The target is the bacterial flagellar protein FlgN.

Target sequence: MNIVNALQKKRDDFIKIRDIALQQEELLTGDNVDEYISLWEKREQIRNEIEADQKKYRSDFDKTTKREREIAASINREISEAIESIMDVDKRVEALARDKREGYLTGITGLKKGRTAVKSYGNRQGQVNPRFIKTTG

Starting nanobody binder, numbered sequentially along the chain: DVQLVESGGGLVQPGGSLRLSCAASESILGIFPVAWYRQGPGEQRELVAVIPSRLLTFYADSVKGRFTISRDNAKNMVYLLMSNLRPEDTAVYYCNRGPSGPWGQGTQVTVSS

The two are predicted to dock like this:
């Protein structure tokens, strides 16, 4: 597989992750927590594929043509954009989870609740809620 | 409400190394991604590296093999270890949780003889 084909697959895999993140946002908005959690397995499988592909294919930039380098740069911009979208979607999902259940963080992540936390403004909009994970159960 | 503050920038010679730090204002479980960006003079911001529990560790091609992102959850710190630095790595470096911000003041890295 040449560098362009390898980068195209990497882009497509990140787009799949982005699309799953968007599905997770919609599921959590509708309180479909079990299906939201189950999609993390699918994201992990795609993540493992990207890592495996990176180990298989090493870029030999010195032997690529100028045209290949230009195409690769465009694909890498698309990859960066997909990653940024994933980050923003996951940030919105975090805020949404916080708003819906104050107890989710304590029950799932093990974080201690602050009883008199300094600078806790009683707000839930700025605090981070981890995604809900069903532990091996 | 979580603030991320960059530090550790400075002047370094080509081929040298530098470690940037990103300090979080409160405890996070390392479940959420932290990104490093950089912006060189007259250039647009570039995503350099991302470390998350839910997303792959990512490196831009321009830094792959030279930069390493890592996390110390006990200290609420994310680090960017930069090795084999080049003049092209000269930029203000930022850490945040995504492109929508918030954006800090950053930390200047200058690679010059």
């Amino acid at each position: 597989m040449n560098i362009v084909n390898a980068l195209q697959k990497k882009r497509d895999d990140f787009i799949k992750i982005r699309d799953i993140a968007l599905q997770q946002e919609e599921l959590l908005t509708g309180d479909n927590v079990d299906e939201y959690i189950s999609l993390w397995e699918k994201r992990e499988q795609i993540r493992n594929e990207i890592e495996a592909d990176q180990k298989k294919y090493r870029s030999d930039f010195d032997k690529t043509t100028k045209r290949e380098r230009e195409i690769a740069a465009s694909i890498n911009r698309e990859i960066s954009e997909a990653i940024e979208s994933i980050m923003d979607v996951d940030k919105r999902v975090e805020a949404l989870a916080r708003d819906k259940r104050e107890g989710y963080l304590t029950g799932i992540t093990g974080l201690k609740k602050g009883r008199t936390a300094v600078k806790s403004y009683g707000n839930r909009q700025g605090q981070v809620n981890p995604r809900f994970i069903k532990t091996t159960g | 409400d979580v603030q991320l503050v960059e530090s550790g920038g400075g002047l370094v010679q080509p081929g040298g190394s530098l470690r940037l730090s990103c300090a979080a204002s409160e405890s996070i479980l390392g479940i959420f991604p932290v990104a490093w960006y950089r912006q060189g003079p007259g250039e647009q911001r570039e995503l350099v590296a991302v470390i998350p529990s839910r997303l792959l560790t990512f490196y831009a091609d321009s830094v792959k093999g030279r930069f390493t992102i890592s996390r110390d959850n006990a200290k609420n710190m994310v680090y960017l270890l930069m090795s084999n630095l080049r003049p092209e790595d000269t930029a203000v470096y930022y850490c945040n949780r995504g492109p929508s911000g918030p954006w800090g003041q950053g930390t200047q890295v200058t690679v010059s003889s």

All structures and binding effects here are computed rather than measured, and may be mistaken.

## Pro99 to Phe

The first variant changes the binder's Pro99, a CDR3 residue resting against the target's Glu84 and Asp88, to Phe. The mutation likely disfavors complex formation relative to the starting design. No reliable bound arrangement emerges, perhaps because a bulky aromatic ring is a poor partner for two carboxylates.

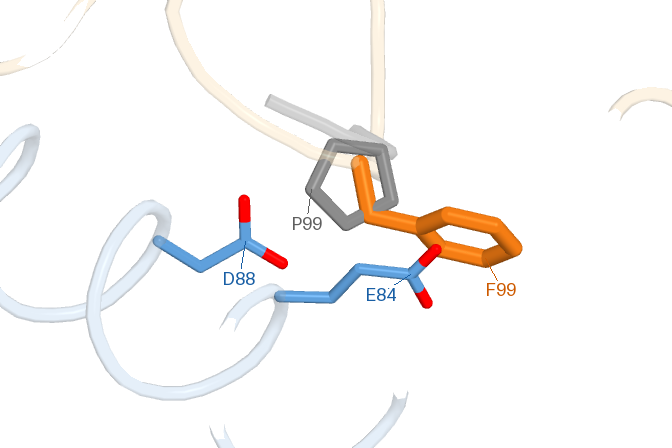
Pro99 to Phe beside the target's Glu84 and Asp88, with the old side chain gray, the new one orange and target residues blue. These views use one predicted model apiece and draw its polar contacts as dashes; the description keeps to bonds found in a majority of the models.

## Gly101 to Trp

Gly101 in CDR3, which hydrogen-bonds through its backbone to the target's Lys91, becomes Trp. At first inspection, this seems to hurt predicted binding. The variant cannot be placed on the target with confidence. Glycine permits backbone angles that other residues resist, and the bond may depend on them.

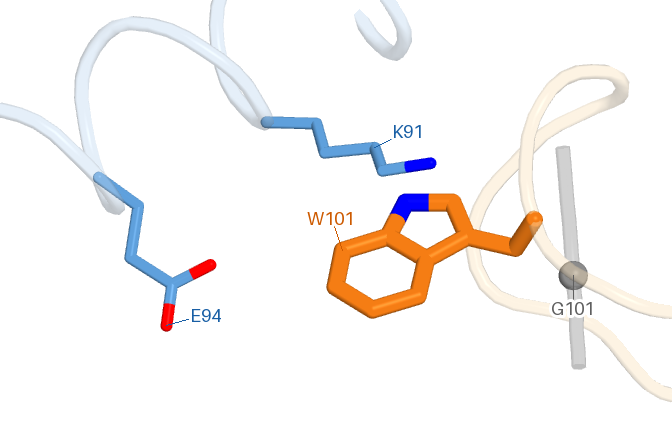
Gly101 to Trp near the target's Lys91 and Glu94.

## Pro99 to Arg

The binder's Pro99, lying against the target's Glu84 and Asp88, now becomes Arg. This makes for a worse binder in the prediction, with no dependable binding geometry. A positive charge might seem suited to these acids, but the shared outcome with Phe suggests that size matters more.

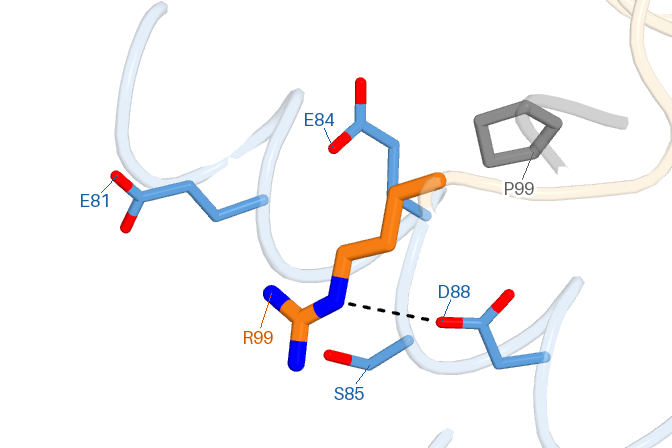
Pro99 to Arg among the target's Glu81, Glu84, Ser85 and Asp88.

## Phe58 to Ile

Phe58 in CDR2, which packs against the target's Ile83, changes to Ile. The mutation leaves the binder's predicted hold looser than that of the current lead, still the starting design. Its position on the target becomes uncertain. Both side chains are hydrophobic, so the reach and flat face of the ring probably matter.

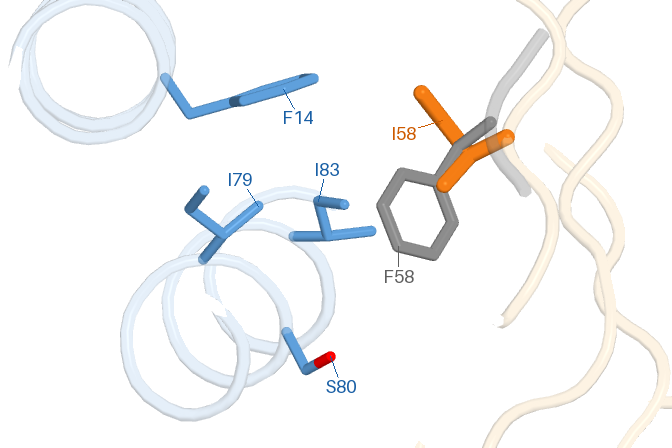
Phe58 to Ile near the target's Phe14, Ile79, Ser80 and Ile83.

## Gly98 to Val

Gly98 in CDR3 only grazes the target's Met87 and Asp88. Changing it to Val likely disfavors complex formation. No convincing complex is modelled; a branched side chain may crowd the target helix or distort the loop.

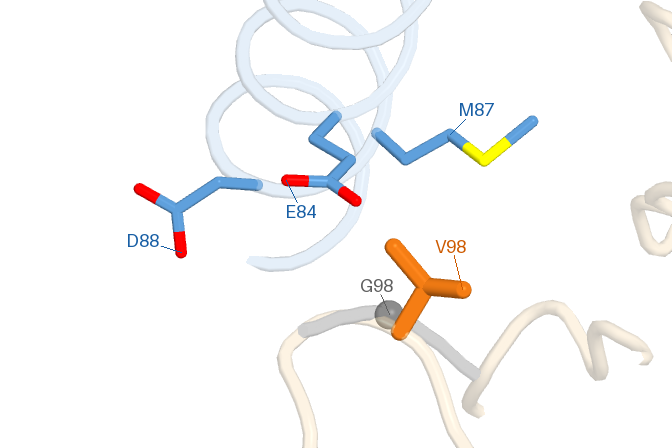
Gly98 to Val beside the target's Glu84, Met87 and Asp88.

## Pro52 to Leu and Leu55 to Gly

This variant pairs two CDR2 mutations, Pro52 to Leu and Leu55 to Gly. Pro52 has no consistent target contact, while Leu55 packs against the target's Ile86. Together they appear to help predicted binding, and the variant becomes the current lead.

The binder shifts on the target. Leu52 lightly contacts the target's Phe14, Ile83 and Met87, and Gly55 has no lasting partner. The binder's Val50 gains packing against Ile83, while its Arg54 trades packing on the target's Trp40 for a salt bridge to Glu44. The loop may sit better over the hydrophobic surface, though neither mutation can be credited alone.

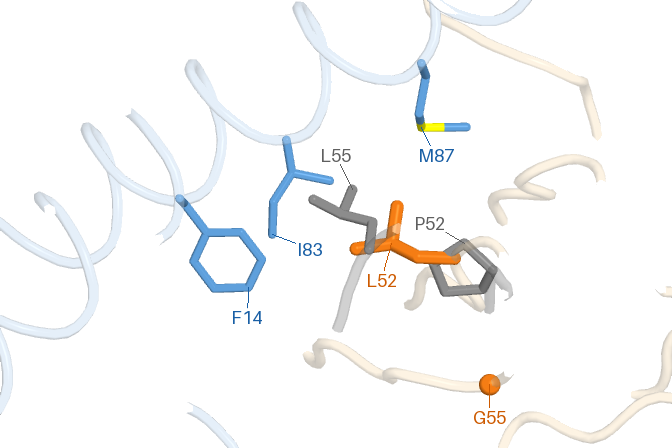
Pro52 to Leu and Leu55 to Gly near the target's Phe14, Ile83 and Met87, with the old binder laid onto the new pose.

## Gly30 to Ser

Gly30 in CDR1, which makes no regular contact with the target, becomes Ser. The result is an essentially unchanged binder in the prediction, and the current lead stays. Although the binder moves, Ser30 finds no steady partner either, which probably explains the indifference.

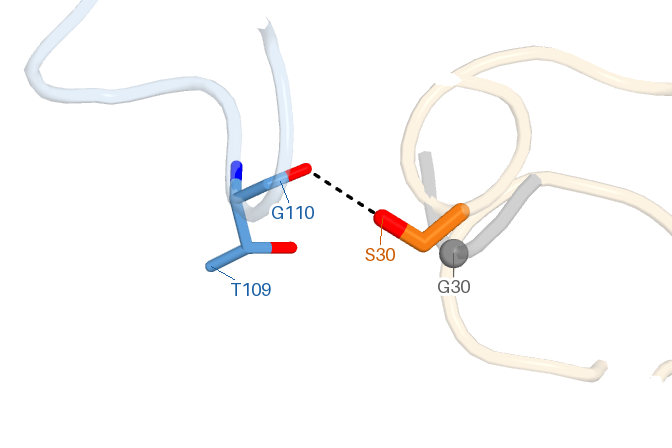
Gly30 to Ser near the target's Thr109 and Gly110, with the old binder laid onto the new pose.

## Arg54 to His and Phe58 to Gly

In CDR2, Arg54 becomes His and Phe58 becomes Gly. Arg54 forms the salt bridge to the target's Glu44, and Phe58 covers the target's Ile79, Ser80 and Ile83. The pair leaves the predicted hold far looser than the current lead's, with no trustworthy placement. Losing the ring is a plausible cause, given the result with Ile58, but the two effects cannot be separated.

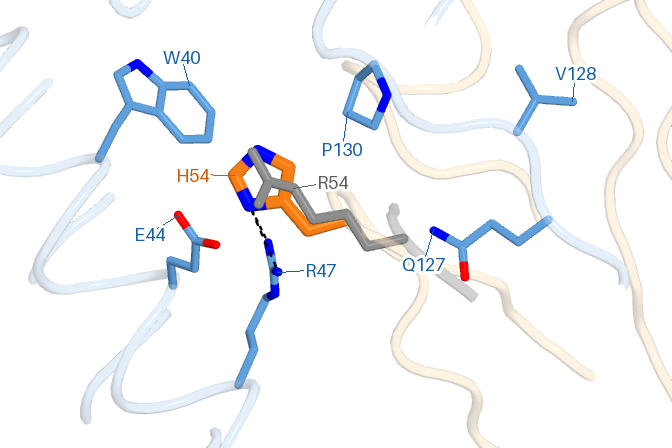
Arg54 to His near the target's Trp40, Glu44 and Arg47.

## Gly98 to Met

The binder's Gly98, in light contact with the target's Met87, Asp88 and Lys91, becomes Met. This likely disfavors complex formation strongly, and no bound geometry is well supported. Since flexible Met and branched Val both fare poorly, there may be little room for a side chain here.

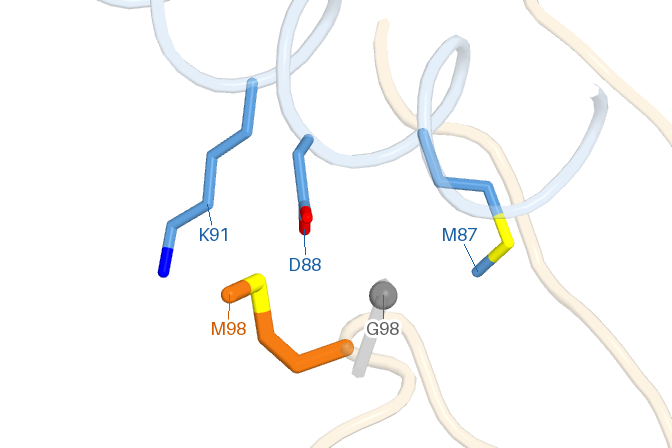
Gly98 to Met beside the target's Met87, Asp88 and Lys91.

## Ile31 to Val

Ile31 in CDR1, without a persistent target contact, is shortened to Val. On inspection, the mutation seems neutral for predicted binding and is not kept. Val31 also stays clear of the target, so the missing methyl group probably matters little. The binder's Arg54 regains packing against the target's Trp40 without evident benefit.

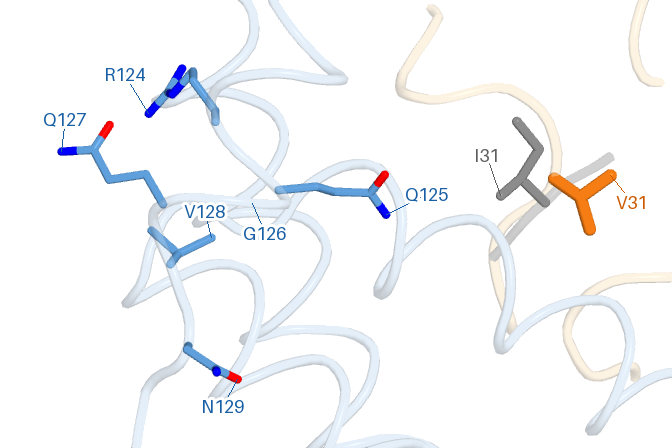
Ile31 to Val near the target's stretch from Arg124 to Asn129.

## Phe32 to Leu

Phe32 in CDR1, which leans on the target's Glu94, becomes Leu. This makes for a better binder in the prediction, and the variant becomes the current lead.

The binder shifts, Leu32 has no steady contact, and the framework's Asp61 loses its hydrogen bond to the target's Asn76. These contacts do not explain the gain. Possibly the smaller side chain lets the binder settle more comfortably.

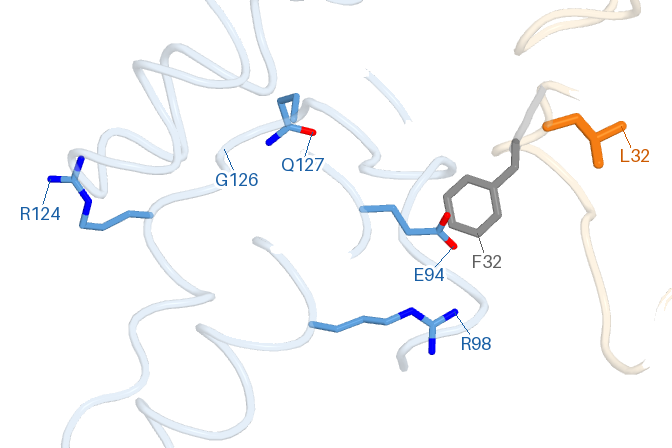
Phe32 to Leu near the target's Glu94, Arg98 and Arg124.

## Glu26 to Asp and Gly98 to Tyr

Glu26 in CDR1 becomes Asp, and Gly98 in CDR3 becomes Tyr. The former has no regular target partner, while the latter brushes the target's Met87 and Asp88. Compared with the current lead, the predicted hold is much looser, and the variant has no reliable placement. Tyr98 is the likelier cause, judging from Val and Met, although this pairing does not isolate it.

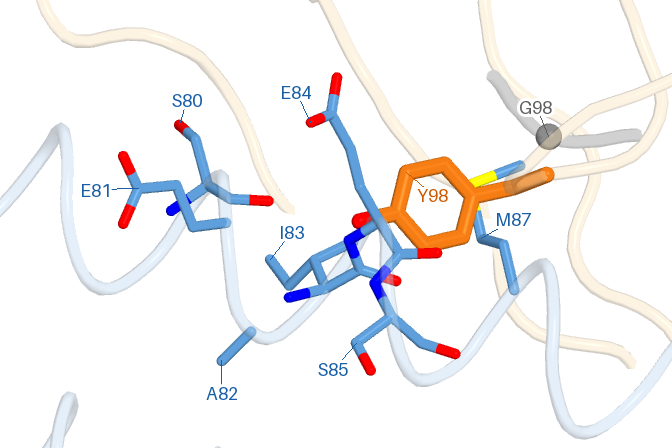
Gly98 to Tyr near the target's Ile83, Glu84 and Met87, with the variant laid onto the earlier design's pose.

## Arg54 to Leu

Arg54 in CDR2 becomes Leu. In the current lead, it packs against the target's Trp40 and Arg47, forms a salt bridge with Glu44, and makes a backbone hydrogen bond to Arg47. The mutation likely favors complex formation, and this variant takes over as the current lead.

Leu54 gives up the salt bridge but keeps the backbone bond, and nestles against the target's Trp40, Arg43, Glu44 and Arg47. Elsewhere, the binder's Leu32, Pro33 and Leu52 gain packing against the target's Glu94, Asp90 and Phe14, respectively, while Val50 loses its packing on the target's Met87. Long charged side chains have hydrocarbon stems, which together with Trp40 can cradle a leucine. Removing a positive charge beside two target arginines may also help.

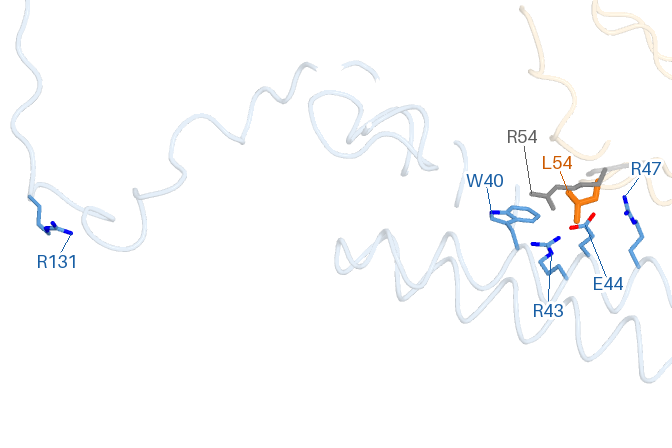
Arg54 to Leu among the target's Trp40, Arg43, Glu44 and Arg47.

## Ser27 to Trp

Ser27 in CDR1, which does not engage the target consistently, becomes Trp. The change seems neutral for predicted binding and is not carried forward. Trp27 also lacks a steady contact, presumably lying too far from the target for its bulk to matter.

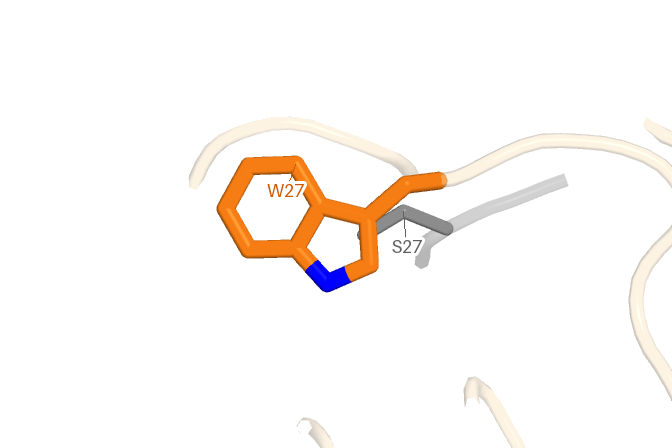
Ser27 to Trp, with no target residue close enough to be drawn.

## Asn96 to Arg

Asn96 in CDR3, in marginal contact with the target's Met87, becomes Arg. This makes for a roughly unchanged binder in the prediction, so the current lead stays. Arg96 likewise only skims Met87. The binder's Ser100 and Gly101 lose their hydrogen bonds to the target's Lys91, suggesting that those bonds are not essential.

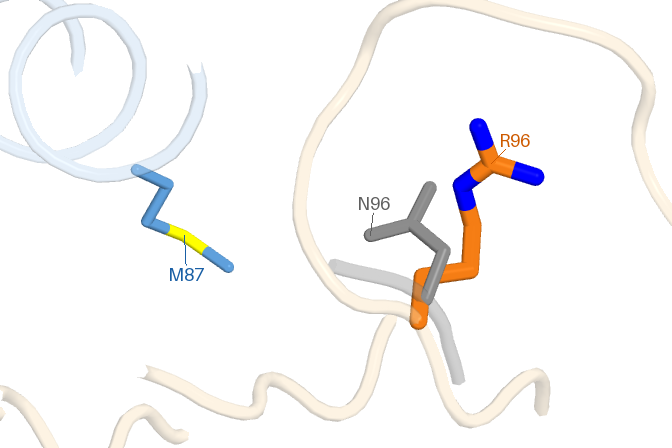
Asn96 to Arg beside the target's Met87.

## Pro99 to Ser

The binder's Pro99, still against the target's Glu84 and Asp88, becomes Ser. The predicted hold is left about as it was, and the current lead is retained.

The binder shifts, and Ser99 packs against Glu84 while hydrogen-bonding to Asp88 through both backbone and side chain. The binder's Val50 regains packing on the target's Met87, but Tyr37 loses its packing on Glu84, and Ser100 loses its bonds to Asp88 and Lys91. Gains and losses appear to cancel. Unlike Phe and Arg, Ser is probably small enough to fit.

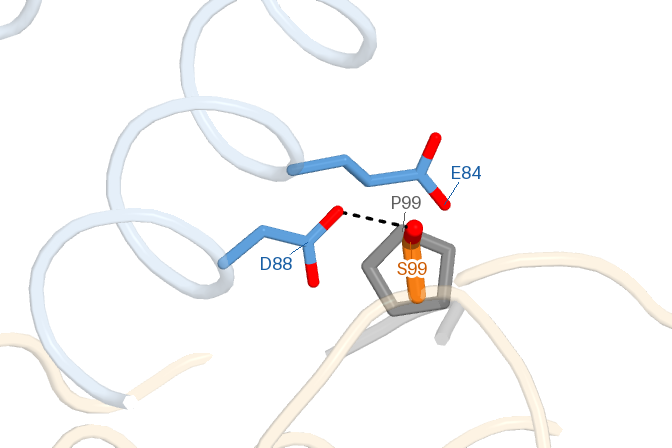
Pro99 to Ser beside the target's Glu84 and Asp88.

## Val34 to Met and Pro99 to Phe

Val34 in CDR1 becomes Met, and Pro99 in CDR3 becomes Phe. Val34 just reaches the target's Met87, while Pro99 rests on the target's Glu84 and Asp88. The combination likely disfavors complex formation by a wide margin, with no credible bound arrangement. Phe99 was unfavorable alone and may be again, but the share of Met34 is unknown.

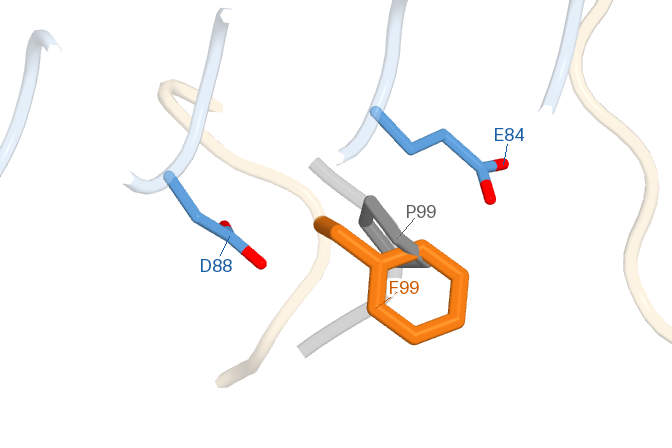
Pro99 to Phe against the target's Glu84 and Asp88.

## Leu52 to Gly

Leu52 in CDR2, which packs against the target's Phe14, becomes Gly. This appears to hurt predicted binding severely, leaving the binder's placement unresolved. Removing the side chain probably opens a gap over the hydrophobic surface and loosens a loop that already carries Gly55.

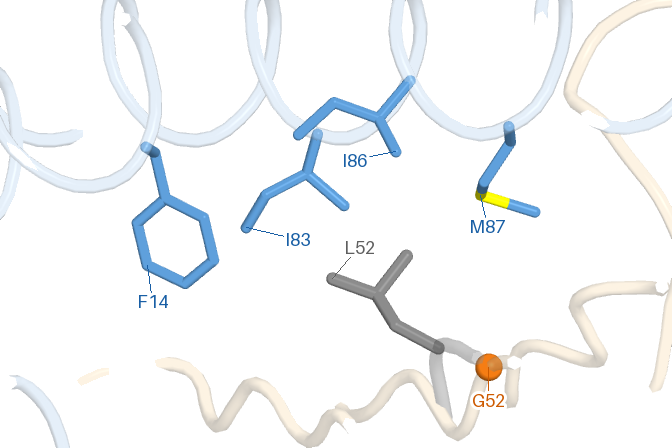
Leu52 to Gly near the target's Phe14, Ile83, Ile86 and Met87.

## The resulting design

The best design overall carries Phe32 to Leu, Pro52 to Leu, Arg54 to Leu and Leu55 to Gly. It is predicted to bind far better than the starting design, though its modelled interface is only moderately certain.

Final sequence: DVQLVESGGGLVQPGGSLRLSCAASESILGILPVAWYRQGPGEQRELVAVILSLGLTFYADSVKGRFTISRDNAKNMVYLLMSNLRPEDTAVYYCNRGPSGPWGQGTQVTVSS

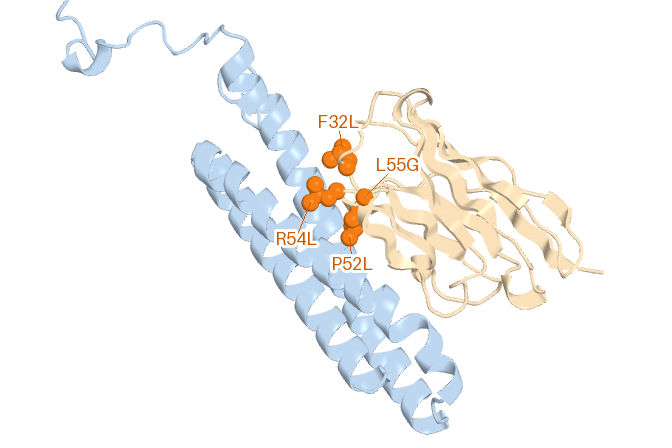
The whole final complex, with the target pale blue, the binder pale orange and side chains that differ from the start as orange spheres.

## What FlgN asks of a binder

The predictions favor hydrophobic coverage of the target's helices, largely by CDR2. The binder's Leu52 and Leu56 meet the target's Phe14, Val50 meets Ile83, and Phe58 spans Ile79 and Ile83. Binder position 58 prefers Phe to Ile, and position 54 prefers Leu to Arg beside the target's Trp40, even at the cost of a salt bridge. In CDR1, Pro33 and Ala35 cover the target's Met87, and Leu is favored over Phe at position 32.

Polar contacts border this surface, with the binder's Tyr37 bonding to the target's Glu84, Ser53 to Asp90, and Ser100 to Asp88 and Lys91. CDR3 is best kept compact, with Gly at 98 and 101 and Pro or Ser at 99. The changes tried at binder positions 27, 30, 31 and 96 offer no predicted benefit. Above all, the predictions argue against adding bulk at 98, 99 or 101 and against trimming the hydrophobic side chains at 52 and 58.